Scientist: The target is peptide-methionine (R)-S-oxide reductase from Dehalogenimonas: MSLELSRKVDDDARTFNILTPEEERIIVHKGTEPPGTGKYNKFFREGIYRCKRCNTPLFKSDTKFDSGCGWPSFDDAIPGAVKEIPDPDGRRMEIVCAACGGHLGHVFRGEHKTPKDTRMCVNSLSIDFNPEKEPKK

The starting minibinder is: SPEAEMQRYVPGFQRSMAEFVRENRAELAAAGGGDRERLRRQIAENQAGFEENMDMLPPEVRAKLIRQFREMLAAQ

Co-folded model of the target and the binder:
Amino acid sequence: MSLELSRKVDDDARTFNILTPEEERIIVHKGTEPPGTGKYNKFFREGIYRCKRCNTPLFKSDTKFDSGCGWPSFDDAIPGAVKEIPDPDGRRMEIVCAACGGHLGHVFRGEHKTPKDTRMCVNSLSIDFNPEKEPKK
Amino acid sequence: SPEAEMQRYVPGFQRSMAEFVRENRAELAAAGGGDRERLRRQIAENQAGFEENMDMLPPEVRAKLIRQFREMLAAQ
């Protein structure tokens, strides 16, 4: 998946941000941040969260909530921005950036904790926050 | 051991601390007059939330990291 996405993007066009080794472990190799350590875990501010690898807008700040799980949590994504893929063992649903395939984390439903009944649990290292004027819906 | 396991978390906290300080300095330096006070309040709230995450660490480790974090923020 990630190698195909890299090959699809022209080398003379800006395509992916340069990632640190820790960011590569998460975004490319589907690792998970230790709980509580991410800079966005208890972070709340108006703006947009973009994919760290390709800058695609993924989440609006008004969908972010404190789930208590140790990772940033969102109850919805920008339409079309996120793709869900079953984990190989069938237990969890991985979420990836729909544009570049970069790993974000997992989505959980059926917990009945919010009206949308959806918790997108995302690694801080997979996303980058941009403070913007409140976007129009 | 439990203590050794918690030490594995320290590099992640230190990375996040450094990023927090760098980004907030840059934003405060760029902020216009009216926005600066609002940004300071947001930074203080997010700092408090970030420090709360360190409650999972052994008290000695937590105290050291929070002292480092606050020193970095105070140096501006």

Where do they meet?

Colleague: Two binder helices lie against the target's loop from P34 to R45, which offers prolines and glycines at one end and positively charged K39, K42 and R45 further along. All structures and outcomes here are model predictions, so experiments might show something different.

Scientist: The first step mutates the binder with R15→D + E27→M. R15 grazes the target's E22, E33 and L125, and E27 forms a salt bridge with its R45. What happens?

Colleague: It ranks far below the start, which remains the baseline. The model cannot place it reliably. Aspartate near target glutamates may be repelled, and methionine cannot form a salt bridge.

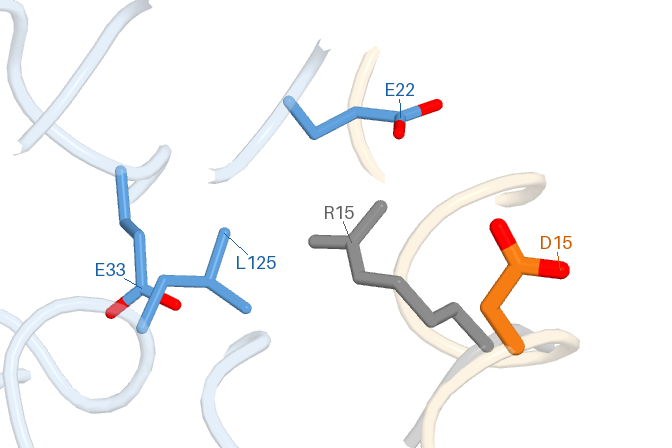
R15→D overlaid on the earlier pose near target E22, E33 and L125, with the old side chain gray, the new orange and target residues blue. Dashes in these pictures mark polar contacts in a single prediction; the discussion ignores those that don't recur across predictions.

Scientist: What about F13→Y + E27→F? F13 rests against the target's G36 and T37, and E27 pairs with its R45.

Colleague: The predicted effect is negative. The pose is uncertain, so contacts cannot tell us which mutation is responsible.

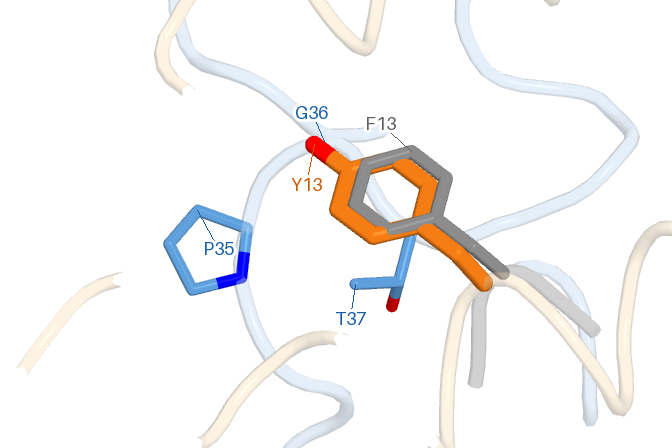
F13→Y beside target P35, G36 and T37.

Scientist: Now N46→D + N53→D. N46 touches the target's F43 and hydrogen-bonds to its F44 backbone. N53 touches its G36 and K42 and hydrogen-bonds to its N41.

Colleague: This ranks higher and becomes the baseline. D46 stays against F43 and trades the backbone bond for a salt bridge to R45, while D53 keeps the N41 bond and forms a salt bridge with K42. Binder N24 also gains a hydrogen bond to R45. Aspartate probably suits this positive stretch by adding negative charge at asparagine's size.

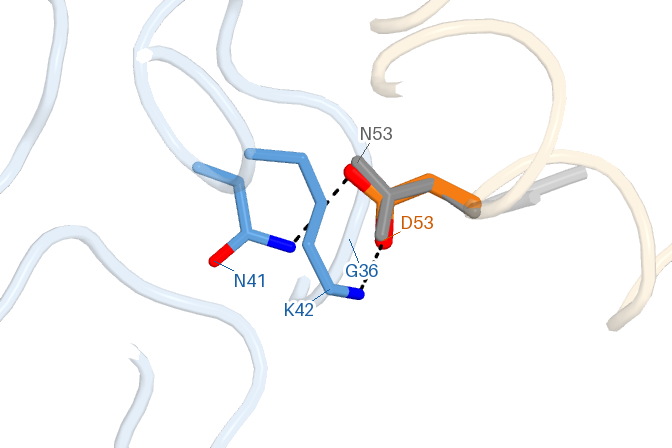
N53→D with target G36, N41 and K42.

Scientist: And Y9→E + Q42→R? Y9 lies over the target's P34, P35 and T37, and Q42 against its R45.

Colleague: That ranks much lower, with no dependable placement. Glutamate is probably a poor cover for proline rings, and the new arginine may repel R45.

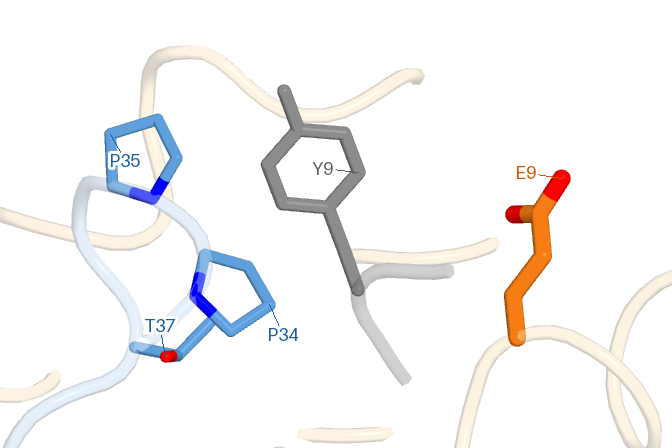
Y9→E overlaid on the earlier pose by target P34, P35 and T37.

Scientist: How about F13→Y + G49→S? F13 meets the target's G36 and T37, while G49 just brushes its K42.

Colleague: The predicted effect is strongly negative. Y13 keeps those contacts and S49 presses against K42, whose salt bridge shifts from binder D53 to E52. Serine may disturb that lysine, or tyrosine's hydroxyl may fit poorly, but the contacts hardly explain so large a drop.

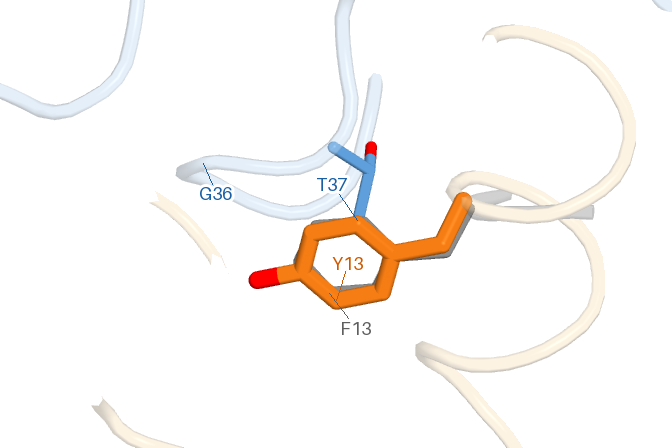
F13→Y against target G36 and T37.

Scientist: Next is E19→K + M56→H. E19 forms a salt bridge with the target's K39, though it lies near the target's E23. M56 skims the target's P35 and G36.

Colleague: It ranks far lower, and its position is unresolved. Facing K39 with another lysine plausibly turns attraction into repulsion, though histidine may contribute.

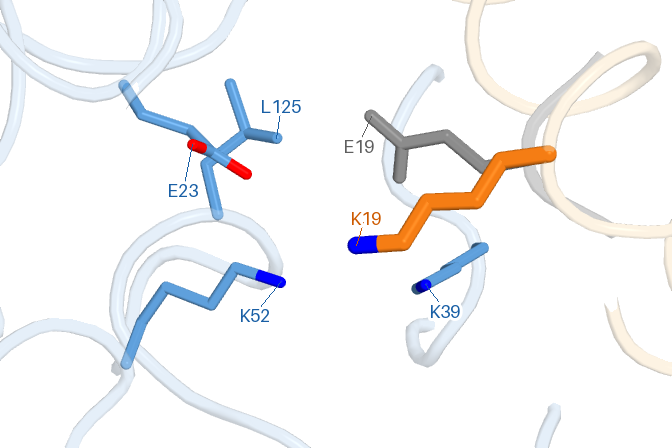
E19→K overlaid on the earlier pose among target E23, K39, K52 and L125.

Scientist: In this baseline, R15 leans on the target's E22 and L125, and F50 on its K39. What does R15→A + F50→D do?

Colleague: It has a large negative predicted effect and leaves the docking unclear. Alanine likely loses arginine's reach, and aspartate the ring's contact with the lysine's hydrocarbon chain.

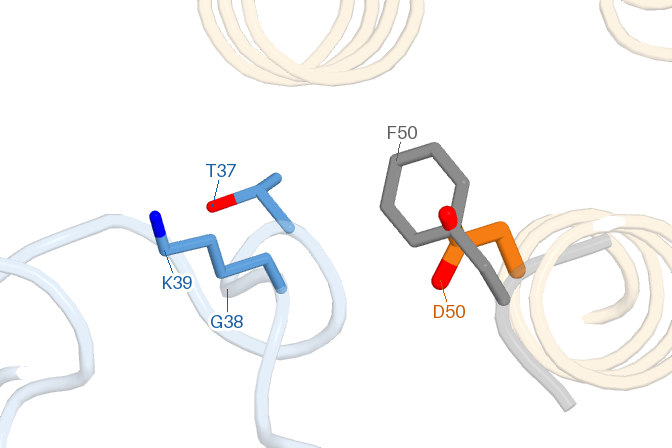
F50→D near target T37, G38 and K39.

Scientist: And R15→P + E52→D? R15 has those same contacts, and E52 only grazes the target's K42.

Colleague: Far lower again, without a trustworthy pose. Proline lacks the backbone NH a helix needs, so it may distort the first helix, while aspartate shortens the reach toward K42.

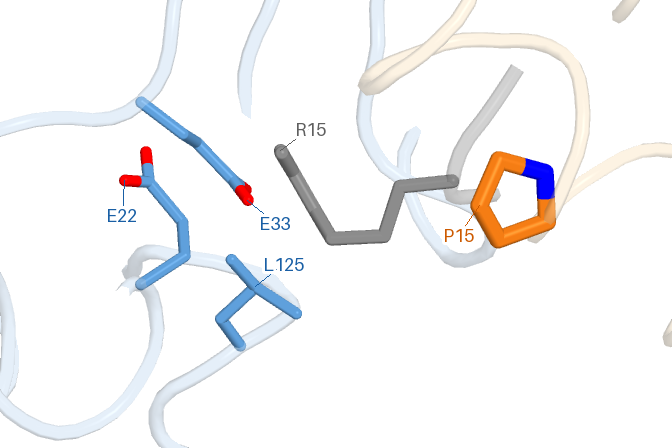
R15→P near target E22, E33 and L125.

Scientist: Then F13→L + M56→S, where F13 covers the target's G36 and T37, and M56 lightly touches its P35 and G36?

Colleague: The predicted effect is sharply negative, and no clear complex emerges. Glycine exposes the loop's backbone, which these smaller side chains may cover less well.

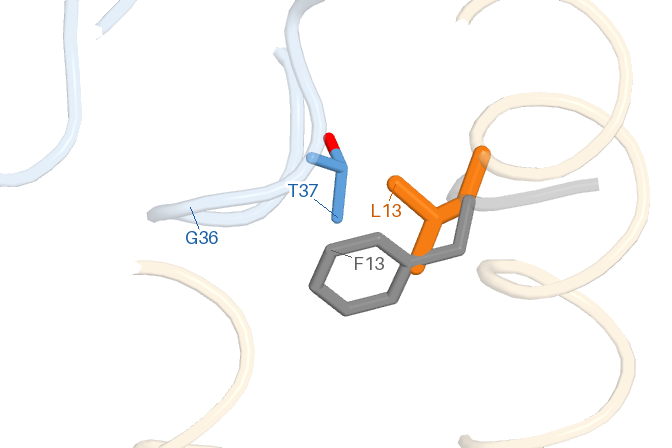
F13→L beside target G36 and T37.

Scientist: What of R15→K + F50→D, replacing the residues against the target's E22, L125 and K39?

Colleague: It ranks far lower, with an uncertain pose. Keeping a positive charge at binder position 15 does not rescue it. Both steps containing F50→D fall steeply, which casts suspicion on that mutation without isolating it.

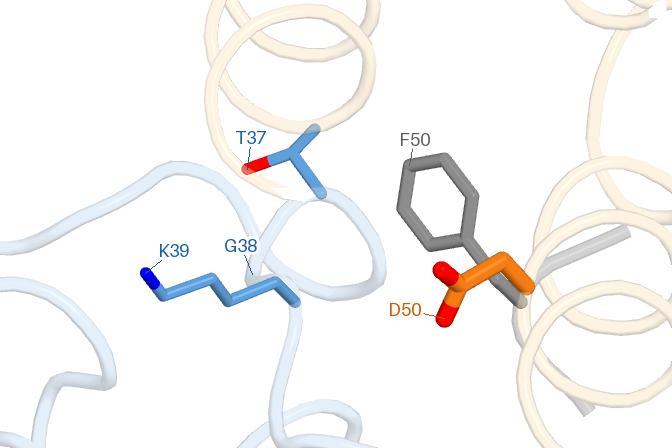
F50→D overlaid on the earlier pose near target T37, G38 and K39.

Scientist: Consider E23→M + E52→W. Binder E23 forms a salt bridge with the target's K39 and sits near its like-charged D128. E52 brushes its K42.

Colleague: The predicted effect is heavily negative, and the model cannot settle on a placement. Removing acids beside target lysines probably costs more than any relief near D128.

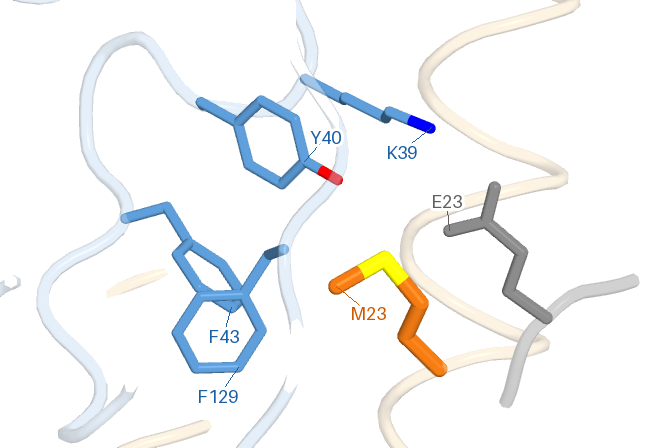
Binder E23→M among target K39, Y40, F43 and F129.

Scientist: What about E27→F + Q42→E? E27 has its salt bridge to the target's R45, and Q42 lies against that arginine.

Colleague: It ranks higher, giving a new baseline. F27 reaches the target's F129 and P131, E42 stays against R45, and binder E23 gains a hydrogen bond to the target's Y40. The ring probably benefits from that nonpolar patch while D46 and E42 keep negative charge near R45. Earlier, E27→F ranks lower alongside F13→Y and without those acids, so context seems to matter.

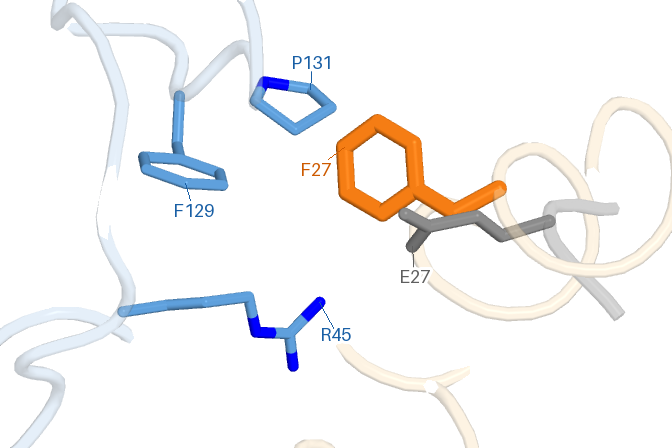
E27→F with target R45, F129 and P131.

Scientist: Now G12→A + A30→R. G12 scarcely reaches the target's T37, and A30 has no lasting target contact.

Colleague: The predicted effect is positive, and both mutations join the baseline. A12 nestles against the target's P34 and T37, and binder R15 gains a salt bridge to the target's E22. R30 makes no lasting contact. Alanine may fill a gap and steady the helix, though its share is not isolated.

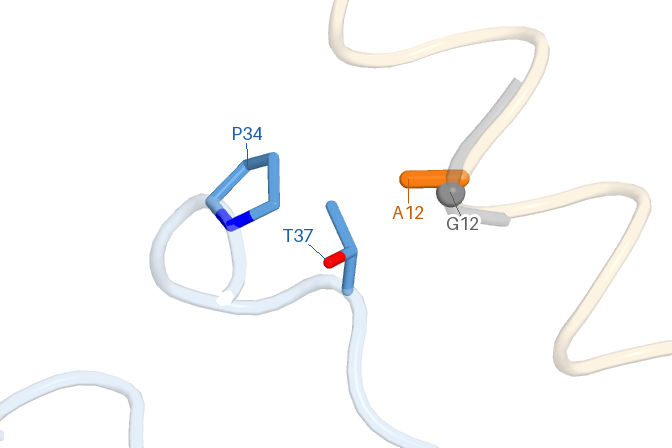
G12→A beside target P34 and T37.

Scientist: And D35→E + D55→A, where neither original residue consistently touches the target?

Colleague: The ranking is essentially unchanged, so the baseline stays. The replacements also stay clear of the target, which likely explains it.

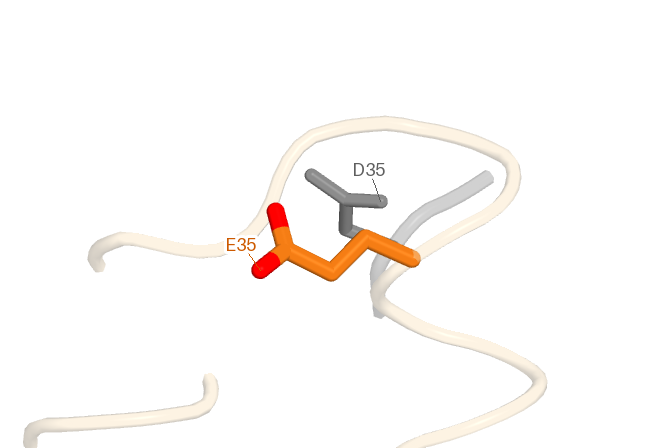
D35→E, with no target residue near enough to draw.

Scientist: How does R15→E + F50→L fare? R15 now pairs with the target's E22, and F50 rests on its K39.

Colleague: It ranks lower. E15 only skims the target's T20, E22 and L125, and L50 leaves K39, just brushing T37 and G38. Binder E52 also loses the salt bridge it has in this baseline with the target's K42. Charge reversal and a smaller side chain probably both loosen the fit.

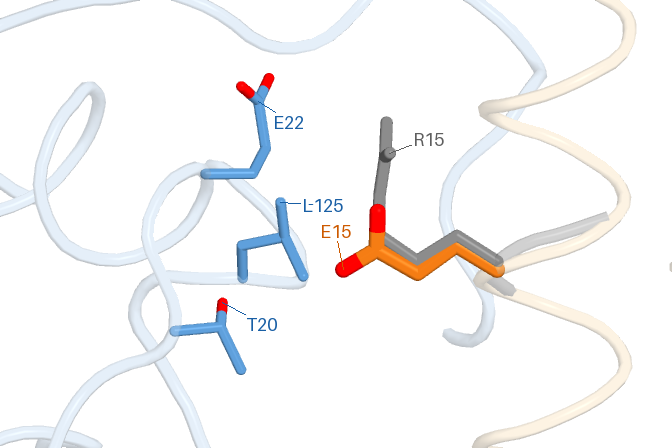
R15→E near target T20, E22 and L125.

Scientist: What about F13→H + E52→Q? F13 spans the target's G36 and T37, and E52 has that bridge to K42.

Colleague: The predicted effect is negative. H13 keeps T37 but loses G36, neutral Q52 merely grazes K42, and binder R15 loses its bridge to the target's E22. Less loop coverage and weaker charge pairing are likely causes.

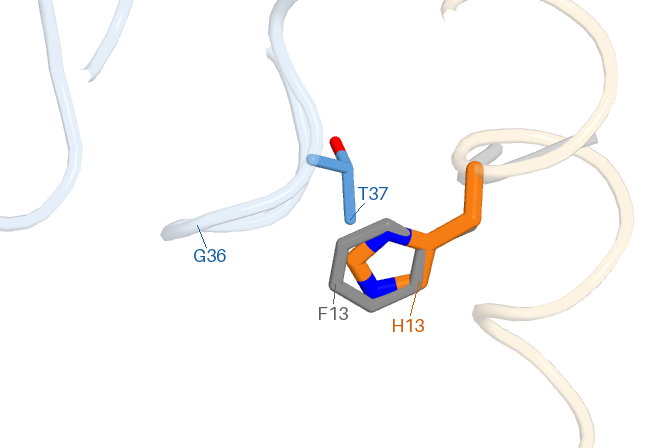
F13→H beside target G36 and T37.

Scientist: Next, N24→Y + D46→E. N24 hydrogen-bonds to the target's R45, while D46 forms a salt bridge with it and touches the target's F43.

Colleague: This ranks far lower, with no reliable pose. The charge is preserved, so the larger side chains may be crowding R45.

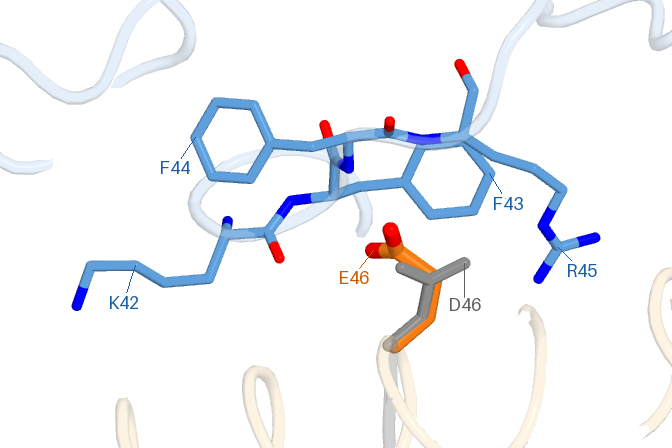
D46→E overlaid on the earlier pose by target K42, F43, F44 and R45.

Scientist: And R8→D + Y9→F? R8 brushes the target's P34, and Y9 covers its P34, P35 and T37.

Colleague: The predicted effect is strongly negative, and the placement is doubtful. Either the lost hydroxyl or the charge reversal could matter; the contacts do not say which.

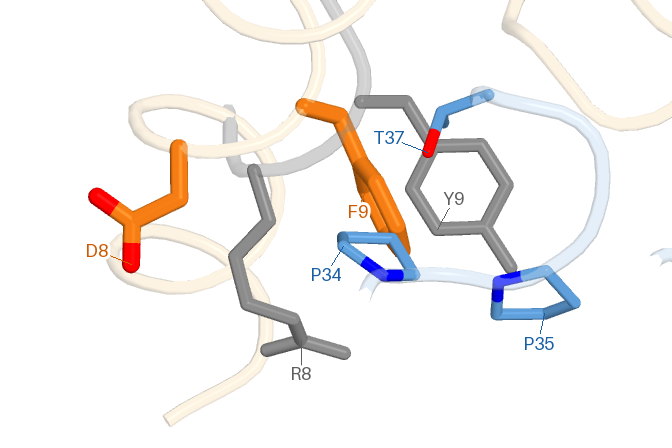
R8→D + Y9→F near target P34, P35 and T37.

Scientist: What happens with F13→D + E42→W? F13 sits on the target's G36 and T37, and E42 on its R45.

Colleague: It ranks much lower and cannot be positioned with confidence. Aspartate likely covers the loop poorly, while tryptophan adds bulk and removes negative charge beside R45.

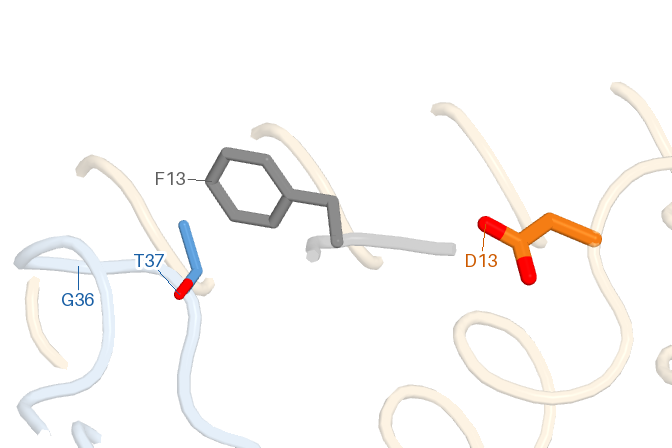
F13→D overlaid on the earlier pose beside target G36 and T37.

Scientist: Which design comes out best?

Colleague: The one carrying G12→A + E27→F + A30→R + Q42→E + N46→D + N53→D. It ranks far above the start, with a confidently predicted interface: SPEAEMQRYVPAFQRSMAEFVRENRAFLARAGGGDRERLRREIAEDQAGFEEDMDMLPPEVRAKLIRQFREMLAAQ

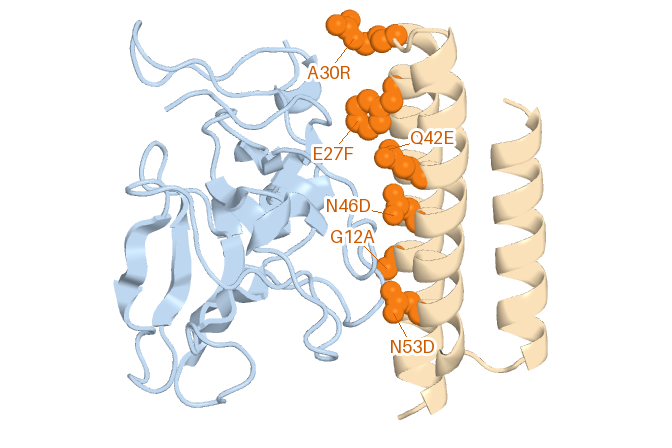
The final complex, with the target pale blue, the binder pale orange and side chains that differ from the start as orange spheres.

Scientist: So what does this target want from a binder?

Colleague: The predictions favor close cover of the target's P34 to T37 by binder Y9, a small A12 and F13. They favor acids facing its positive residues: binder E19 and E23 at K39, E52 and D53 at K42, and E42 and D46 at R45, supported by a hydrogen bond from binder N24. Binder F50 lies along K39, F27 covers the target's F129 and P131, and R15 supplies a positive partner for the target's E22.

They disfavor steps that replace binder Y9, F13, R15 or F50, remove the acids facing the lysines, or put positive charge opposite K39 or R45. Because every step pairs mutations, these preferences for single positions remain inferences.